Student: The target is human ferredoxin-fold anticodon-binding domain-containing protein 1 (FDXACB1).

Target sequence: LYPPCYVHDVSFWIDQKKGFDELEFHTVARAVSQDTIISIQFLSRFQHPKTQQVSLCYRLTYQTCDKALTQQQVASMQSQFRKEIQQHLYVIPR

Starting nanobody, numbered sequentially: QVQLQESGGGLVQPGGSLRLSCAASGFTFSSYAMYWVRQAPEKGLEWVSTISSSGSTIYYKDSVKGRFTVSRDNAKNTLYLQMNSLKPEDAAQYYCARDTYTYTVEGNTRTVTWTFDYRGQGTQVTVSS

Computed backbone of the complex, before any changes:
């Protein structure tokens, strides 16, 4: 059987002085989701025309090989991931 | 060719300590997150710890938190696991692993997809009864 997959986007303002470490972003996603996030796609970069703040948007795909995920499990992982990136990457979720 | 070689296992008494090492070659070690996993007889692989490529982000399985410490030396291409207060439940074949991914670019987008990990041959940790 083909297990279902779930897609969620995340966007956030970055700290331009500290910069954004995409490799750390990958590590946090994989660790927090216990490897359930199998793909991360960069979607867009937006620079606010007045404030010059930069936001990034990524698309996360959740899927397992052997077990079906529930929407509740994925929602919990997504919520935890949003918290963890604030702590480790100094970003502000949108 | 990716190579990972674990060492440092052995027989210890409960409450004892061991330090595992994983020598890496064949890839840019400093660019990859690394993992420790373990496998006991009649059980599947169990994740133990993750360390980011820079070493700045670290996660542990709850049952080893406070007892195990993962670290890396990117100049020596070596991953470590310091195991303290060992319990019989920790006895297993321990492996280091590299998270394997593909990276694709289409126009203004880029995608990272994880498929499988590389791991070494493992090193045995035995905790005497």
């Amino acid at each position: 059987l083909y297990p279902p997959c779930y897609v969620h986007d995340v966007s956030f303002w970055i700290d331009q002085k500290k910069g954004f470490d995409e490799l750390e972003f990958h590590t946090v996603a994989r660790a927090v989701s216990q490897d359930t996030i199998i793909s991360i796609q960069f979607l867009s970069r937006f620079q606010h025309p007045k404030t010059q703040q930069v936001s990034l948007c990524y698309r996360l795909t959740y899927q397992t090989c052997d077990k079906a995920l529930t929407q509740q499990q994925v929602a919990s992982m997504q919520s935890q991931f949003r918290k963890e990136i604030q702590q480790h990457l100094y970003v502000i979720p949108r | 060719q990716v190579q990972l070689q674990e060492s440092g296992g052995g027989l210890v008494q409960p409450g004892g300590s061991l330090r595992l090492s994983c020598a890496a070659s064949g890839f840019t070690f400093s660019s990859y997150a690394m993992y420790w996993v373990r496998q006991a007889p009649e059980k599947g692989l169990e994740w133990v710890s993750t360390i980011s490529s820079s070493g700045s982000t670290i996660y542990y399985k709850d049952s080893v938190k406070g007892r195990f410490t993962v670290s890396r030396d990117n100049a020596k291409n070596t991953l470590y696991l310091q195991m303290n207060s060992l319990k019989p439940e920790d006895a297993a074949q321990y492996y280091c692993a590299r998270d394997t991914y593909t990276y694709t670019v289409e126009g203004n987008t880029r995608t990272v997809t994880w498929t499988f990990d590389y791991r070494g041959q493992g090193t045995q940790v035995t905790v005497s009864s």

Tutor: All structures and binding effects here come from computation rather than experiment.

Student: What happens in the binder's CDR3 with tyrosine in place of Thr109, serine in place of Thr111, leucine in place of Val112, tryptophan in place of Thr113 and tyrosine in place of Trp114?

Tutor: This mutant is predicted to impair binding greatly against the starting design, which remains our reference. Originally, binder Val112 and Trp114 form backbone hydrogen bonds with target strand residues Ile40 and Ile38, and both rest against target His26. The mutant cannot be placed reliably, and no single replacement can be blamed.

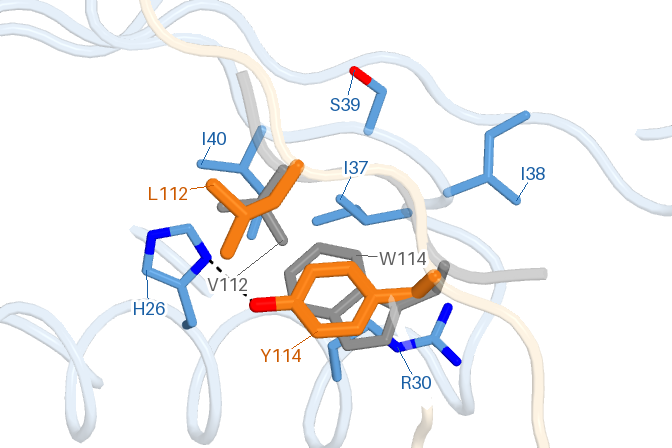
Tyrosine in place of Trp114 and leucine in place of Val112 (old gray, new orange), near target His26, Arg30 and Ile37 to Ile40 (blue). These views use one predicted model apiece and draw its polar contacts as dashes; some don't hold up in repeat predictions, and the text doesn't count them.

Student: And serine in place of Thr57, tryptophan in place of Thr111 and glycine in place of Trp114?

Tutor: They are predicted to impair binding severely, with no dependable pose. Glycine removes the ring lying against target His26, Arg30 and the strand, a plausible cause, though the other replacements also alter residues touching target His88 and Gln41.

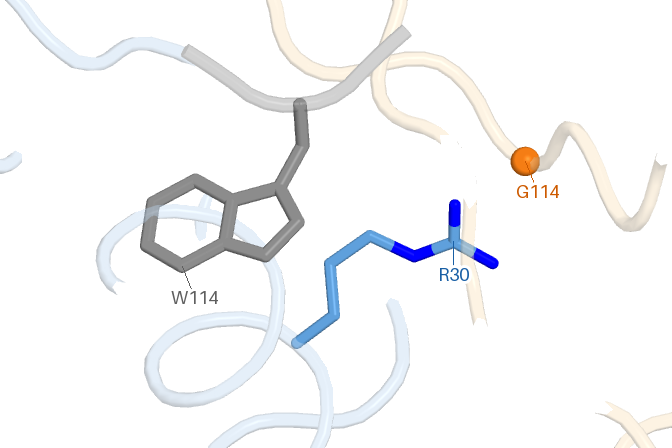
Glycine in place of Trp114 near target Arg30, with the old binder overlaid on the new pose.

Student: What about tyrosine in place of Val105, serine in place of Asn108, valine in place of Thr109, alanine in place of Val112 and glutamine in place of Asp117?

Tutor: Together they are predicted to improve binding, and this becomes the reference. Binder Val109 nestles against target Gln41 and Leu43, which threonine only grazed, perhaps because a nonpolar side chain suits that leucine. Ala112 loses contact with target His26 but keeps the backbone bond to Ile40. Elsewhere, binder Trp47 gains packing, while Ser52 and Ser54 lose hydrogen bonds to target Glu24.

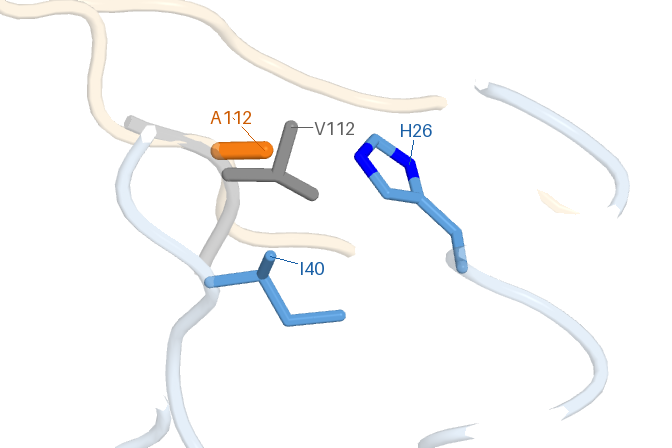
Alanine in place of Val112, beside target His26 and Ile40.

Student: How about valine in place of Thr102, isoleucine in place of Thr104 and valine in place of Tyr105?

Tutor: That set is predicted to impair binding sharply, leaving the pose uncertain. None of the original residues touches the target steadily, so contacts don't explain it.

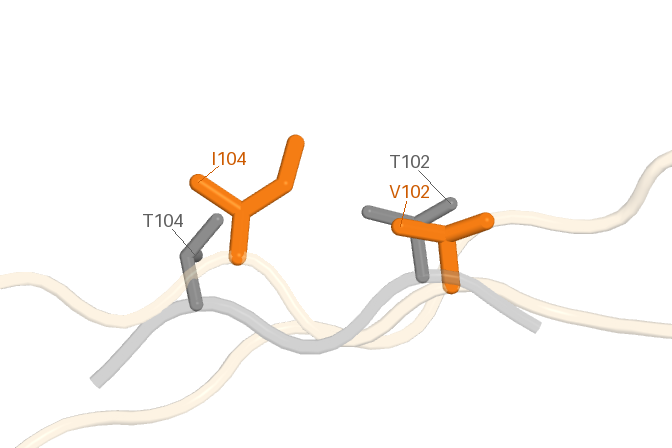
Valine in place of Thr102 and isoleucine in place of Thr104.

Student: And valine in place of Tyr105 with tyrosine in place of Thr115?

Tutor: The pair is predicted to impair binding greatly. Binder Tyr115 merely brushes target Arg30, while framework residues Trp47, Tyr60 and Asp62 lose contacts with the target's Gln34–Asp35 loop. This mutant and the previous one both remove Tyr105, which may support CDR3's shape.

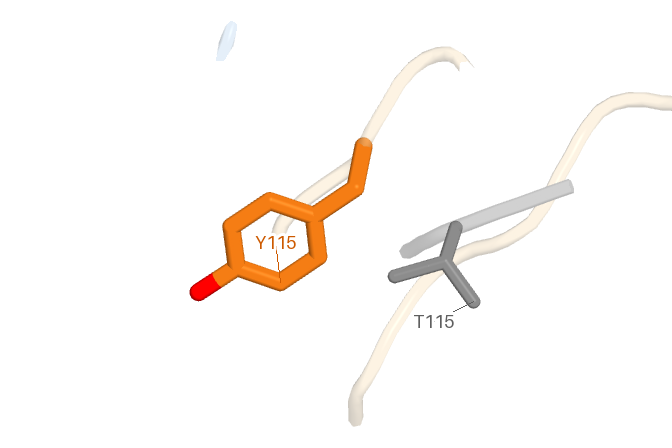
Tyrosine in place of binder Thr115.

Student: What of serine in place of Thr115 and aspartate in place of Gln117?

Tutor: These too are predicted to impair binding heavily. Neither position has a lasting target contact before or after, yet the same framework contacts disappear, suggesting an indirect effect.

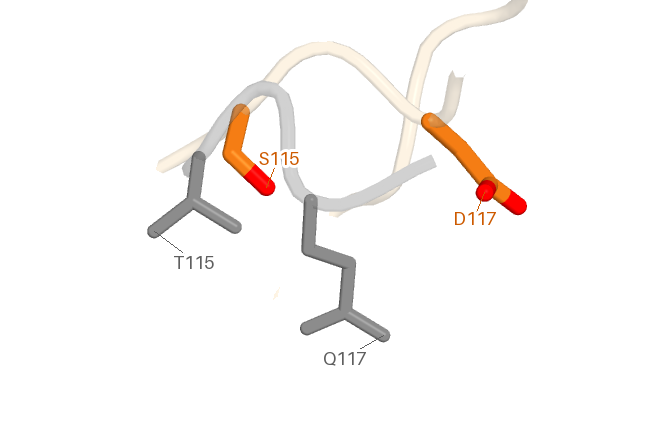
Serine in place of Thr115 and aspartate in place of Gln117.

Student: Suppose we have asparagine in place of Ser52, glycine in place of Ser54 and serine in place of Thr115?

Tutor: Predicted binding is about unchanged, so the reference stays. In CDR2, the longer Asn52 hydrogen-bonds to target Glu24, which serine hardly reached, but the set brings no net gain.

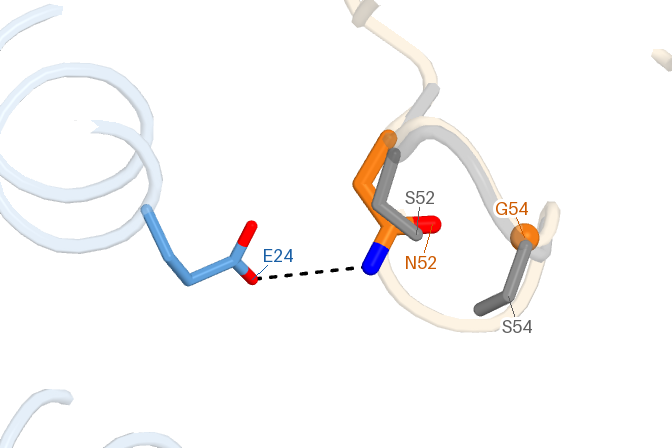
Asparagine in place of Ser52 and glycine in place of Ser54, near target Glu24.

Student: And asparagine in place of Ser52 and glycine in place of Ser54, with valine in place of Thr100?

Tutor: This combination is predicted to improve binding and becomes the reference. The bond to target Glu24 forms again, while binder position 100 still has no steady contact. Either Val100 helps or Ser115 masked a gain before; the contacts cannot say which.

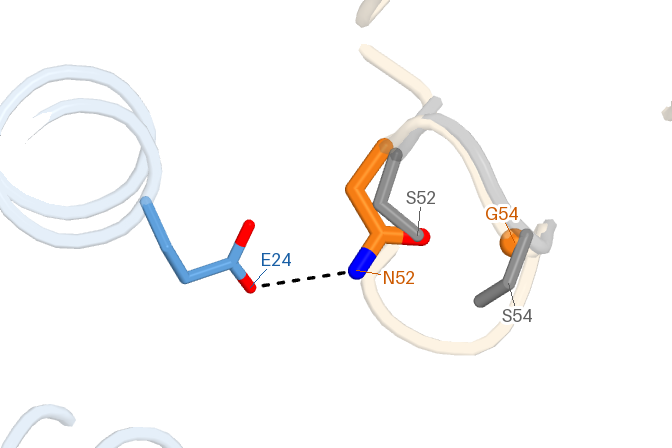
Target Glu24 with asparagine in place of binder Ser52 and glycine in place of Ser54.

Student: What about glutamate in place of Tyr35, asparagine in place of Tyr101 and glutamine in place of Thr111?

Tutor: The mutant is predicted to impair binding drastically and has no trustworthy pose. In the reference, binder Tyr101 lies against target helix residues Leu23 and His26 and hydrogen-bonds to Arg30, while binder Thr111 bonds to target Gln41. Asparagine probably cannot cover that helix as a ring does, though any of the three replacements could contribute.

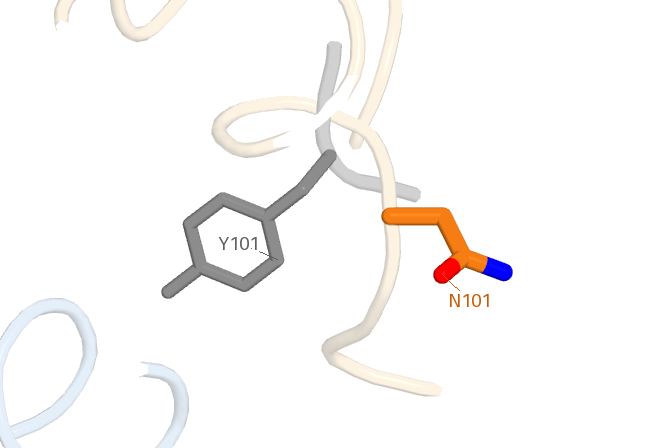
Asparagine in place of Tyr101, with the old binder overlaid on the new pose.

Student: And serine in place of Thr115 with tyrosine in place of Phe116?

Tutor: Binding is predicted to stay much the same, and the reference stands. The added hydroxyl lets binder Tyr116 hydrogen-bond to target Arg30 and Asp35, but such bonds may only repay the cost of displacing water.

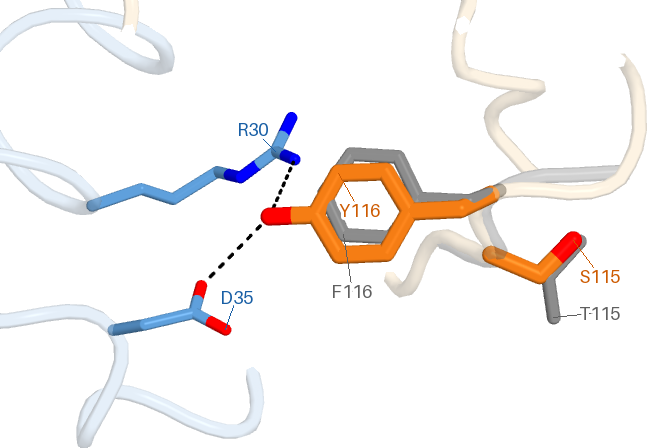
Tyrosine in place of Phe116 and serine in place of Thr115, with target Arg30 and Asp35.

Student: What follows from arginine in place of Ser53, alanine in place of Lys61, aspartate in place of Thr115 and tyrosine in place of Phe116?

Tutor: They are predicted to improve binding slightly, giving a new reference. Where serine had no stable contact, the binder's long, positive Arg53 forms salt bridges with target Asp21 and Glu24. Tyr116 bonds to target Asp35, while binder Asp62 loses a hydrogen bond to target Gln34. Charge pairing is a plausible source of the gain, but no mutant isolates it.

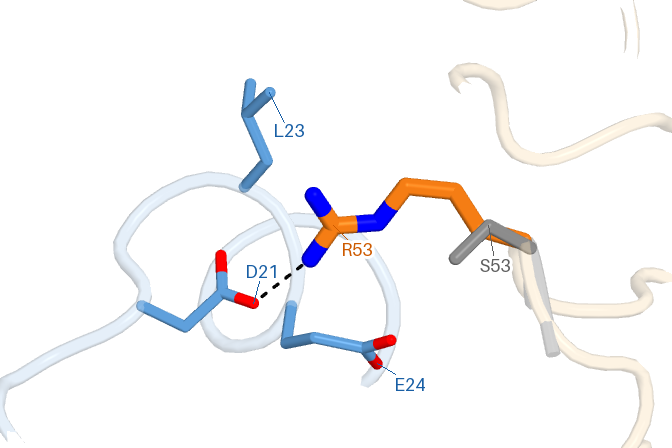
Arginine in place of Ser53, near target Asp21, Leu23 and Glu24.

Student: How about leucine in place of Tyr101 and arginine in place of Tyr116?

Tutor: That pair is predicted to impair binding. Binder Leu101 still touches target His26 but gives up Leu23 and Arg30. Binder Arg116 forms a salt bridge with target Asp35, yet sits near the equally positive Arg30, which also loses its contacts with binder Tyr35. Both repulsion and reduced packing may matter.

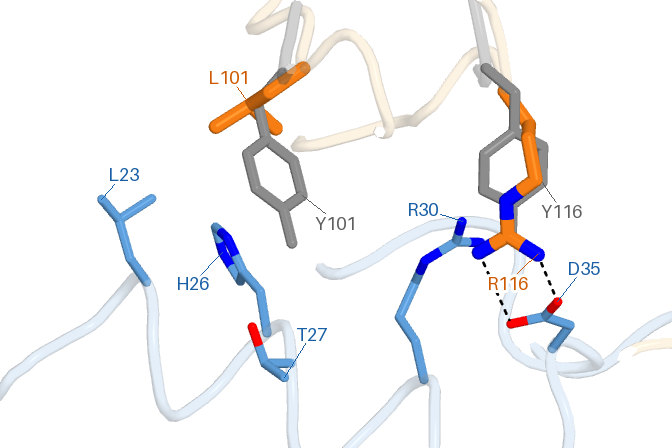
Leucine in place of Tyr101 and arginine in place of Tyr116, with target Leu23, His26, Arg30 and Asp35.

Student: And alanine in place of Asn52, alone?

Tutor: It is predicted to leave binding essentially unchanged and is not carried forward. The hydrogen bond to target Glu24 vanishes, so it seems dispensable here, perhaps because binder Arg53 also engages that glutamate.

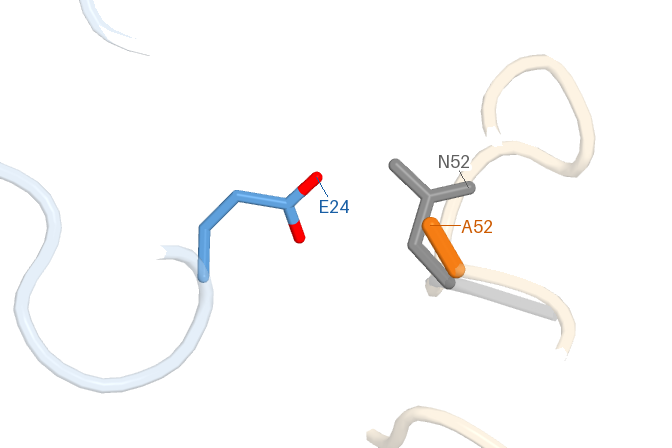
Alanine in place of Asn52, beside target Glu24.

Student: What about tyrosine in place of Val109 and serine in place of Asp115?

Tutor: Little change in binding is predicted, so the reference holds. Binder Tyr109 leans on target Gln41 and Leu43 as valine did, suggesting that extra bulk adds little. Position 115 remains without a steady partner.

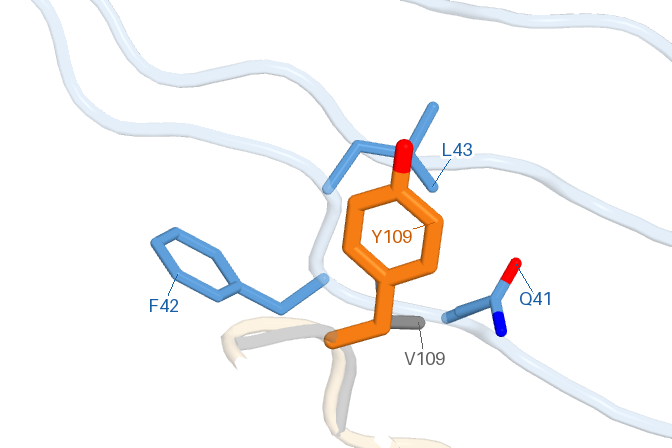
Tyrosine in place of Val109, near target Gln41, Phe42 and Leu43.

Student: Which design comes out best?

Tutor: The mutant that introduced Arg53, Ala61, Asp115 and Tyr116. With the replacements it inherits, it is predicted to improve binding greatly over the start, and its modelled interface is confident.

Its sequence: QVQLQESGGGLVQPGGSLRLSCAASGFTFSSYAMYWVRQAPEKGLEWVSTINRGGSTIYYADSVKGRFTVSRDNAKNTLYLQMNSLKPEDAAQYYCARDVYTYTYEGSVRTATWDYQYRGQGTQVTVSS

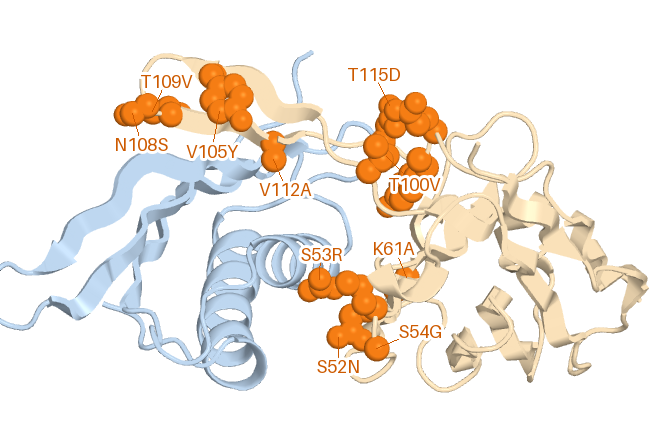
The whole final complex, with the target pale blue, the binder pale orange and side chains differing from the start as orange spheres.

Student: So what does this target want from a binder?

Tutor: The predictions favor a CDR3 running along the target's strand, with binder Arg110 and Ala112 making backbone bonds to target Phe42 and Ile40. Valine or tyrosine serves at binder position 109, and the large Trp114 spans the strand and target Arg30. That arginine is also met by the binder's acidic Asp99 and aromatic Tyr35 and Tyr101.

Nearby, the favored design offers positive side chains to the target's acids: Arg53 to Asp21 and Glu24, and Arg110 to Glu22. The binder's aromatic Trp47 and Tyr59 cover target Ala31, while its framework holds the Gln34–Asp35 loop.

The predictions argue against shrinking binder Trp114 or Tyr101, placing positive charge beside target Arg30, or reverting binder Tyr105 or Gln117 just because they lack steady contacts. Each of those warnings is an inference from mutants with several replacements.